A protein surface made largely of nonpolar side chains, interspersed with polar and charged ones, poses a chemical problem: a binder must cover the greasy parts without leaving polar groups cut off from water and unpaired. Here that surface is formed mainly by helices and loops of a vertebrate fibrinogen C-terminal domain-containing protein, and the binder is a nanobody.

Target: MIDRPGETLAVVVALMKASTPQVFLRRQNGKLEFFRNWKSYTAGFGNMSDEFWLGLSNLQKITSLGHYELRVDLRDNGESAYAQYDKFTLAEPRTRYKVYLGAYSGTAGDSMSYHQGRPFSTYDNDNDIAVTNCALSYKGAFWYKNCHRVNLMGKYGDSSHSKGINWFHWKGHEHSIEFAEMKIRPANFNNLESRKK

Starting nanobody: QVQLQESGGGLVQPGGSLRLSCIASGRTFSLWIMGWFRQVPGKERTFVSGILLESGIAYYVNSVKGRFTISRDRAKNTVYLQMNSLKPEDTAVYYCAAVTSDTLRTYWGQGTQVTVSS

Modelled complex:
């Protein structure tokens, strides 16, 4: 047997290096429908060169094989903001992909920590703690709680309260952001840069 | 155990095309990722292209973007690499790789030679 544990990681890392940082969500033009069921959000959908979602199953496997940070980049009407979390992990499918985040830094405000530890929800798999179905009510999918401070899978261009692409601490719940990306990168990047000095 | 068999390599002139195929067979077929690597003698195996089998999301090294296209046929447990506008620097042995979804183990094919020369 020539298949070694380090070799398996190397193949997955090679795929990640080809697209580092690995974007796992992009919104930019509203051409792709994001109001989708659990099966779709598990597997992924869209085109990586345009709007897409990588898939919970894929993202969970990737983050189980290494240590990753989360980066979120937002642009709207000529303004830019970002959020960064120094740890990003999805738990196993049986937990419905609970999200775990490290410490926040950035300029967008910490809207994502509201969602810490929550499982993922779609309209047909409601795992929030609200009285209503958050995914159905806001036409999206996310690690909903009651309901959200981040709604990046919301309806593109929808100014209705909480239905659009929202990052609460940056633009509130009544402004849909024009461009959003969520991406992961290896967690040891800053340590390597420090050691160069 | 999963076995991978590549085919479609050969000799082609610069600017030509080839289509590589990789068929997965064996007892367990829960595959997560398949892809292509290539190796020139005396150098390390390098990434060419990969595809997430369920979604079809594809990845490419920059030097082949716009020229190579990876695709899959899930019913046949097969991936393809359509190689267009071939250059002499694409000459290598091309290896198929697959990673299982449950055990996260990597399997390799035997390789197929691609030679681009006049």
């Amino acid at each position: 047997m020539i298949d070694r544990p380090g070799e398996t990681l190397a193949v997955v890392v090679a795929l990640m290096k080809a697209s580092t940082p690995q974007v796992f969500l992009r919104r930019q033009n509203g051409k792709l429908e994001f109001f989708r069921n659990w099966k779709s959000y598990t597997a992924g959908f869209g085109n990586m060169s345009d709007e897409f979602w990588l898939g919970l199953s894929n993202l969970q496997k990737i983050t189980s094989l290494g240590h990753y940070e989360l980066r979120v980049d937002l642009r709207d009407n000529g303004e830019s903001a970002y959020a960064q979390y120094d740890k990003f992990t999805l738990a196993e499918p049986r937990t419905r992909y609970k999200v775990y985040l490290g410490a926040y830094s950035g300029t967008a405000g910490d809207s994502m920590s509201y969602h810490q530890g929550r499982p993922f929800s779609t309209y047909d798999n409601d795992n929030d703690i609200a009285v209503t179905n958050c995914a159905l009510s806001y036409k999206g999918a996310f690690w909903y709680k009651n309901c959200h401070r981040v709604n990046l899978m919301g309806k593109y261009g929808d100014s209705s309260h909480s239905k659009g692409i929202n990052w609460f601490h940056w633009k509130g719940h009544e402004h849909s952001i024009e461009f959003a990306e969520m991406k992961i990168r290896p967690a040891n990047f800053n340590n390597l840069e420090s050691r160069k000095k | 155990q999963v076995q991978l068999q590549e085919s479609g390599g050969g000799l082609v002139q610069p600017g030509g095309s080839l289509r590589l195929s990789c068929i997965a067979s064996g007892r367990t077929f829960s595959l997560w990722i398949m892809g292509w690597f290539r190796q020139v003698p005396g150098k390390e195996r390098t990434f060419v292209s990969g595809i997430l089998l369920e979604s079809g999301i594809a990845y490419y090294v920059n030097s082949v973007k716009g020229r190579f296209t990876i695709s899959r046929d899930r019913a046949k447990n097969t991936v393809y690499l359509q190689m267009n506008s071939l250059k002499p620097e694409d000459t290598a042995v091309y290896y198929c790789a697959a990673v299982t979804s449950d055990t996260l183990r990597t399997y390799w094919g035997q390789g197929t030679q691609v030679t681009v020369s006049s």

All structures and changes in binding are computed predictions, and none has been checked by experiment. Residues are numbered sequentially along each chain, not by an antibody scheme. Each round makes substitutions in the reference, the best nanobody so far, and they carry forward only if they improve on it.

## Round 1

Binder Ile33 in CDR1 rests on target Leu15, and binder Tyr59 in CDR2 on target Met48. How does binding shift, if at all, with I33W+Y59V?

Result: Predicted binding shifts downward, and the reference stands. Both new residues keep those partners, and binder Ile57 gains target Gly44, so the contacts do not explain the loss.

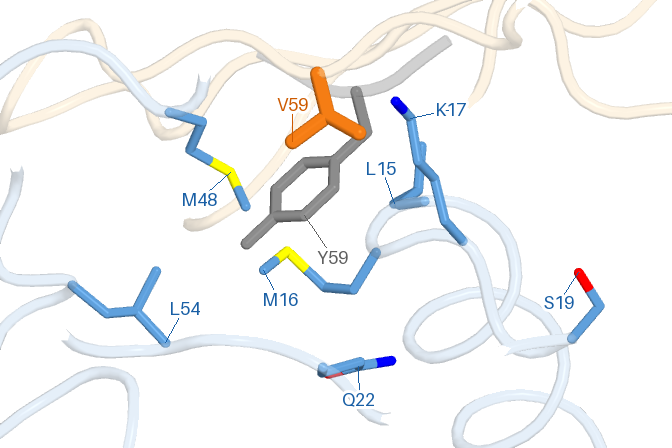
Y59V near target Leu15 and Met48, with the old side chain gray, the new one orange and target residues blue. Throughout, dashed lines are the polar contacts of just the one model drawn; some don't hold up in repeat predictions, and the text doesn't count them.

## Round 2

In CDR2, binder Leu52 touches target Asn58, and binder Glu54 touches target Ala43. How does L52N+E54V change binding?

Result: It severely erodes predicted binding and is discarded. No reliable bound arrangement emerges. Making position 52 polar may cost nonpolar packing, but the two effects cannot be separated.

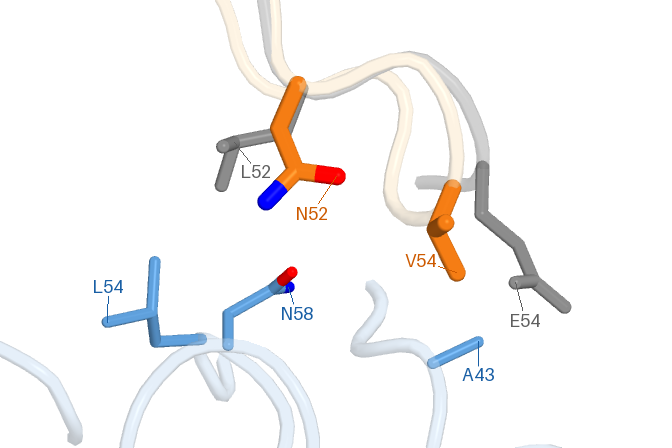
L52N+E54V laid onto the reference pose, with target Ala43, Leu54 and Asn58.

## Round 3

Binder Ile33 and Leu52 lie against target Leu15 and Asn58, respectively. With I33D+L52V, does binding go down?

Result: Yes, predicted binding drops steeply, leaving the reference unchanged. The nanobody cannot be placed with confidence. A carboxylate beside a leucine is plausibly costly, though either substitution could be responsible.

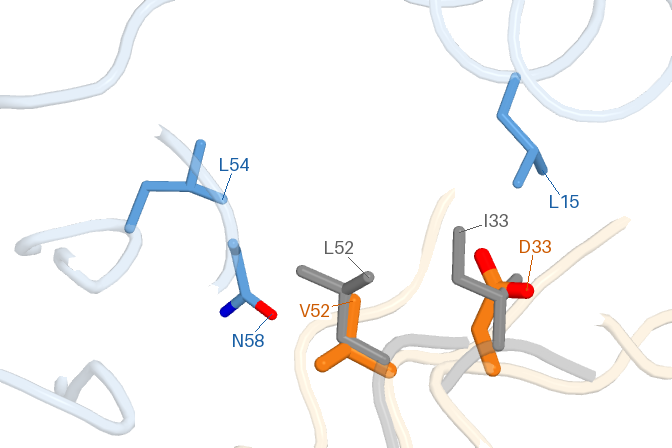
I33D+L52V laid onto the reference pose, with target Leu15, Leu54 and Asn58.

## Round 4

Binder Glu54 contacts target Ala43, while Thr106 in CDR3 hydrogen-bonds to target Thr8 and touches Val11. Does E54M+T106K hurt or help?

Result: It hurts predicted binding and is dropped. Binder Met54 only grazes target Ala43. Binder Lys106 forms a salt bridge with target Asp3 but loses the bonds to Thr8, possibly a poor trade.

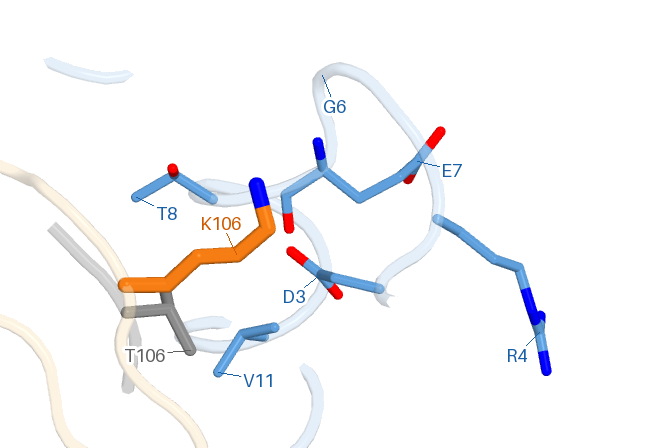
T106K with target Asp3, Thr8 and Val11.

## Round 5

L52V alone shortens the binder side chain that meets target Asn58. Will the target be bound less tightly?

Result: Yes, far less tightly in the prediction, so Leu52 stays. No dependable pose is found, perhaps because valine cannot reach far enough. This substitution could by itself account for round 3, leaving the effect of I33D unknown.

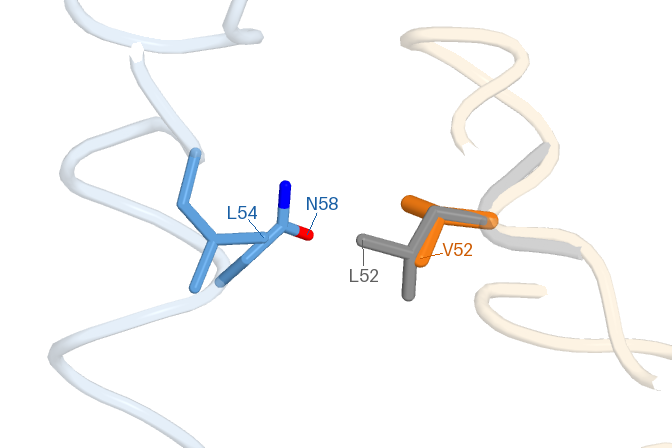
L52V laid onto the reference pose, with target Leu54 and Asn58.

## Round 6

Binder Ile57 in CDR2 touches target Met48. Leu104 in CDR3 lies against target Lys61 and Leu65, with a backbone hydrogen bond to Thr8. Which way, if any, does I57M+L104F shift binding?

Result: Predicted binding shifts upward, and this becomes the reference. Binder Met57 reaches target Gly44, Phe45, Met48 and Leu54, while binder Phe104 keeps the leucine's partners. Flexible methionine may fit the nonpolar loop patch better, and the ring may cover more helix surface, but neither is tested alone.

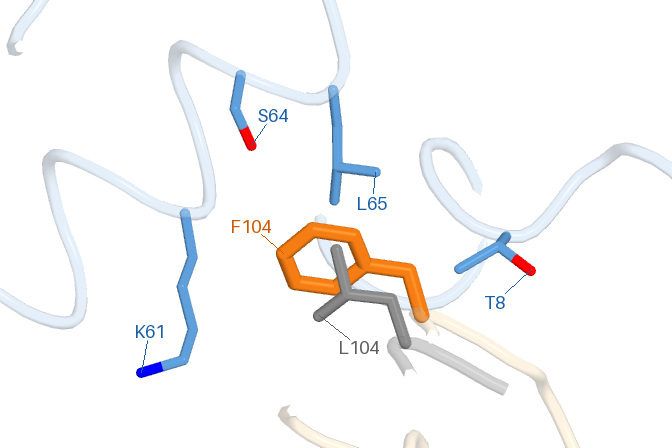
L104F with target Thr8, Lys61, Ser64 and Leu65.

## Round 7

Binder Ser101 in CDR3 grazes target Lys61, and binder Thr106 hydrogen-bonds to target Thr8 and touches Val11. What does S101K+T106Y do to binding?

Result: It erodes modelled binding and is set aside. Binder Lys101 lies against target Lys61, and binder Tyr106 hydrogen-bonds to target Glu7 instead of Thr8. Binder Trp32 also loses target Leu65. Repulsion between the lysines or the ring's bulk could be responsible.

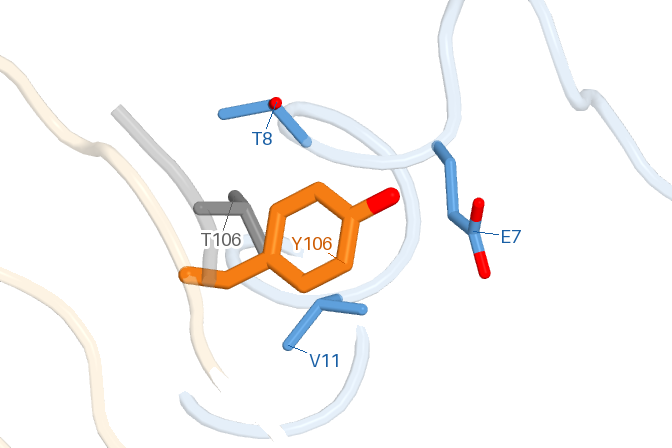
T106Y with target Glu7, Thr8 and Val11.

## Round 8

Binder Leu52 meets target Asn58, and binder Tyr59 rests on target Met16 and Met48. Does L52R+Y59F lower binding?

Result: Yes, predicted binding falls sharply, and the reference stays. No trustworthy complex emerges. Putting a long, charged arginine at the sensitive position 52 seems more disruptive than removing a hydroxyl, although this pair cannot establish that.

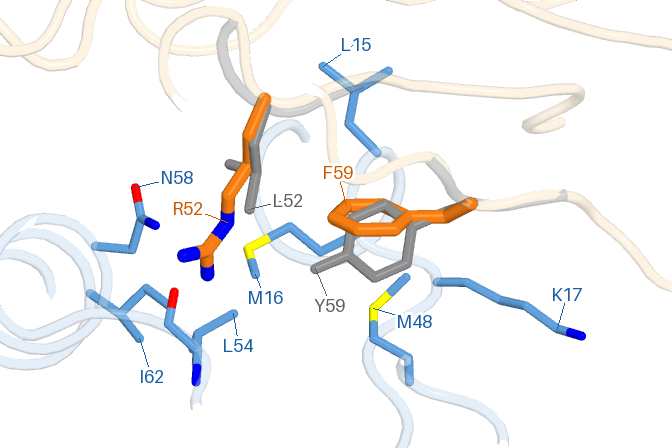
L52R+Y59F laid onto the reference pose, with target Met16, Met48 and Asn58.

## Round 9

In CDR2, binder Gly50 scarcely reaches target Leu15, and binder Ser55 brushes target Ala43 and Gly44. Does G50Y+S55M help or hurt?

Result: Neither, as predicted binding is about the same, and the pair is not kept. Binder Tyr50 contacts target Leu15 and Met16 and hydrogen-bonds to Gln22, while binder Met55 meets target Ala43. However, binder Trp32, Ile33 and Phe47 lose target Val12, Leu15 and Ala14, respectively, so gains and losses may cancel.

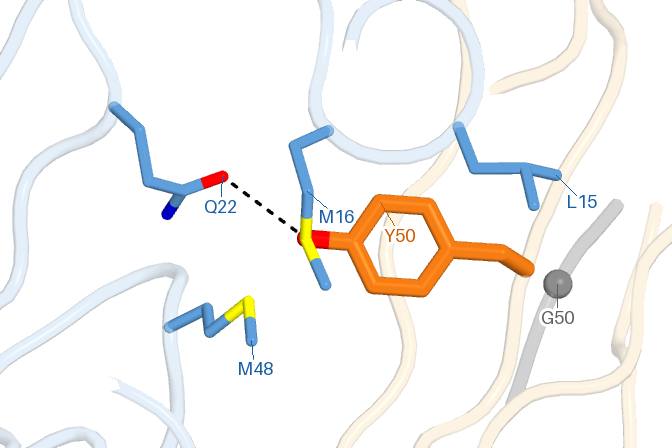
G50Y with target Leu15, Met16, Gln22 and Met48.

## Round 10

Y59E replaces the binder ring lying against target Met16 and Met48 with an acidic side chain. Is the target held less tightly?

Result: Yes, it is predicted to be held much less tightly, so Tyr59 remains. Binder Glu59 still touches both methionines and adds target Lys17. A charged group probably suits these nonpolar neighbors less well than an aromatic ring does.

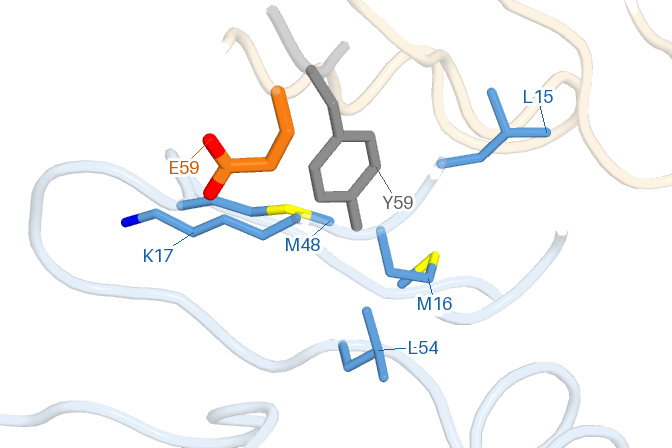
Y59E with target Met16, Lys17 and Met48.

## Round 11

Binder Trp32 in CDR1 contacts target Val12, Lys61, Ile62 and Leu65 and hydrogen-bonds to Asn58. How, if at all, does W32F shift binding?

Result: Computed binding shifts far downward, and Trp32 is retained. The variant has no convincing pose. Phenylalanine is smaller and lacks the indole NH, so both packing and the hydrogen bond probably suffer.

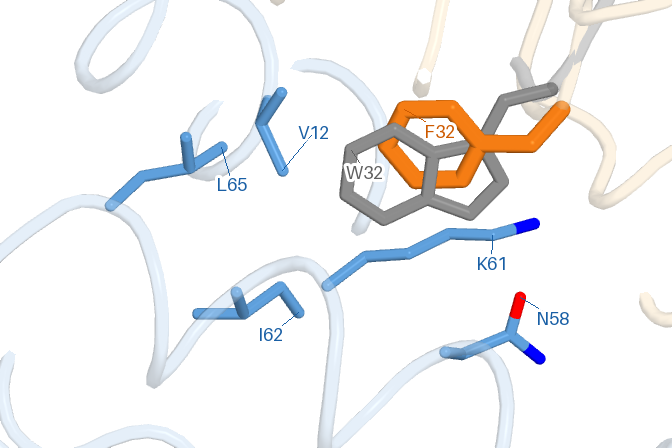
W32F with target Val12, Asn58, Lys61, Ile62 and Leu65.

## Round 12

Binder Ser55 skims target Ala43 and Gly44, while binder Tyr59 sits on target Met16 and Met48. How does S55T+Y59K affect binding?

Result: It greatly erodes predicted binding and is rejected. There is no reliable pose to inspect. The loss fits the idea that position 59 prefers a ring to a charge of either sign, though S55T may contribute.

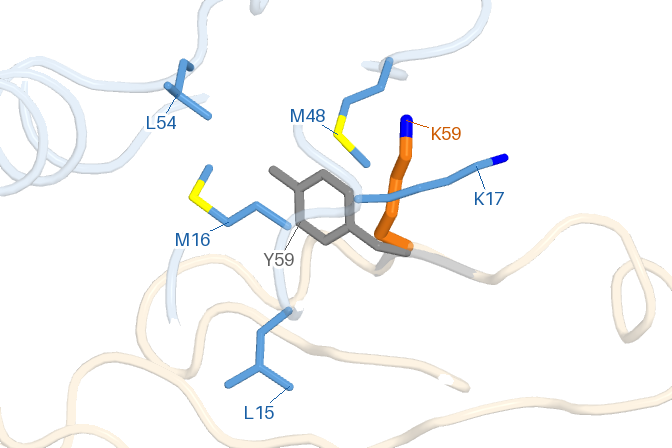
Y59K laid onto the reference pose, with target Met16, Lys17 and Met48.

## Round 13

Binder Leu52 contacts target Asn58, and binder Ser101 only brushes target Lys61. Does binding go down with L52I+S101G?

Result: No, predicted binding goes up, giving a new reference. Binder Ile52 touches target Met16 as well as Asn58, and binder Tyr59 gains a hydrogen bond to target Gln22. Binder Gly101 still makes little contact. Unlike valine, isoleucine preserves leucine's size, and its different shape may fit better. Glycine could also relax CDR3, so the credit is uncertain.

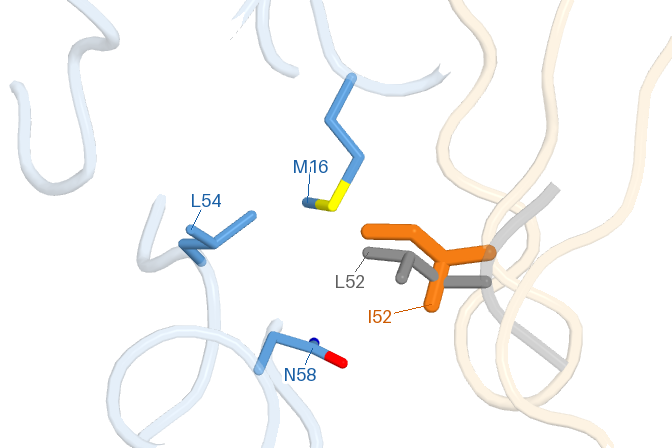
L52I with target Met16, Leu54 and Asn58.

## Round 14

Binder Gly35 in CDR1 makes marginal contact with target Leu15. Does G35Y hurt or help?

Result: It hurts predicted binding badly and is not adopted. Binder Tyr35 finds no steady partner, and the pose shifts. Binder Trp32 loses target Val12, and binder Ile33 loses target Leu15 and Met16. There is probably no room for a ring here.

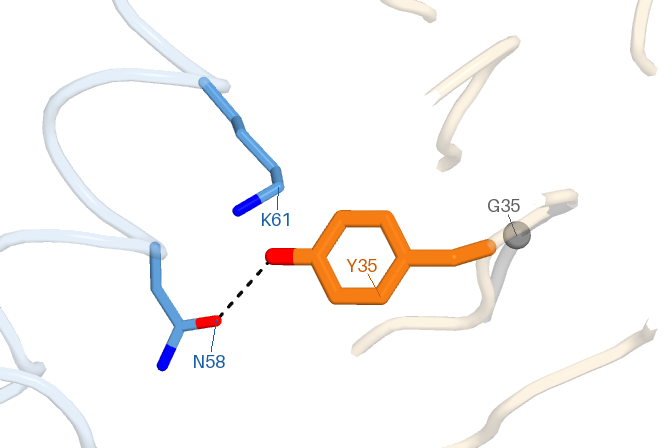
G35Y with the old binder laid onto the new pose, showing target Asn58 and Lys61.

## Round 15

Binder Thr106 hydrogen-bonds to target Asp3 and Thr8 and lies against Asp3 and Val11. Will T106E leave the target less tightly bound?

Result: No, more tightly in the prediction, and this becomes the reference. The pose shifts, with binder Glu106 touching target Leu9, Ala10 and Val11 and hydrogen-bonding to the backbone of the latter two. Backbone NH groups are exposed at the start of a helix, so the carboxylate plausibly caps it, a role that lysine and tyrosine would fill poorly.

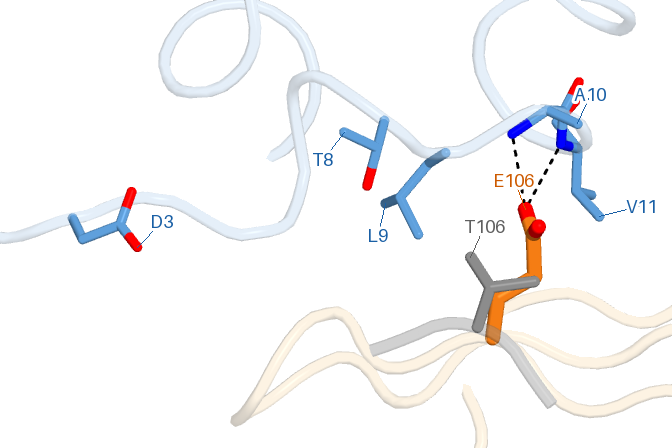
T106E with target Thr8, Leu9, Ala10 and Val11.

## Round 16

Binder Met57 nestles among target Gly44, Phe45, Met48, Phe52 and Leu54, and binder Phe104 meets target Leu9, Lys61 and Leu65. Does M57R+F104V shift binding, and which way?

Result: Predicted binding shifts steeply downward, and the reference holds. No credible pose emerges. A charge in the nonpolar patch, reduced bulk at position 104, or both could explain this.

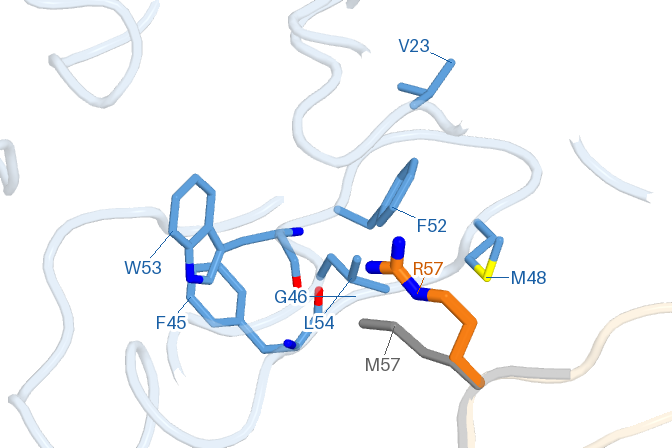
M57R laid onto the reference pose, with target Phe45, Met48, Phe52 and Leu54.

## What the target asks of a binder

The best design is that of round 15, carrying L52I+I57M+S101G+L104F+T106E. It is predicted to bind far better than the starting nanobody, through a confidently modelled interface.

Final nanobody: QVQLQESGGGLVQPGGSLRLSCIASGRTFSLWIMGWFRQVPGKERTFVSGIILESGMAYYVNSVKGRFTISRDRAKNTVYLQMNSLKPEDTAVYYCAAVTGDTFREYWGQGTQVTVSS

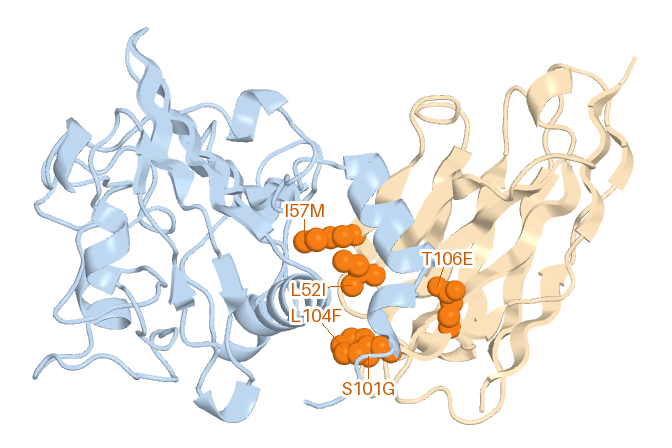
The final complex, with the target pale blue, the binder pale orange and side chains that differ from the start as orange spheres.

The predictions favor broad nonpolar packing supported by well-placed hydrogen bonds. Single substitutions give the clearest evidence: tryptophan at binder position 32 spans the target helices and bonds to Asn58, tyrosine at 59 covers target Met48 and bonds to Gln22, and glutamate at 106 meets the backbone of target Ala10 and Val11. Binder position 52 appears to need a nonpolar side chain the size of leucine or isoleucine.

Methionine at 57, facing the target's nonpolar loops, and phenylalanine at 104, beside target Lys61 and Leu65, are favored as a pair, while glycine at 101 is supported only alongside L52I. Binder Ile33 and Val99, with framework Phe37, Phe47 and Trp108, complete the cover over the target helix bearing Val11, Ala14 and Leu15.

The predictions disfavor shrinking binder positions 32 or 52, putting a charge at 59, and adding a large ring at 35. On the weaker evidence of paired substitutions, they also argue against polar or charged residues at 52, lysine or tyrosine at 106, and arginine at 57 combined with a smaller residue at 104.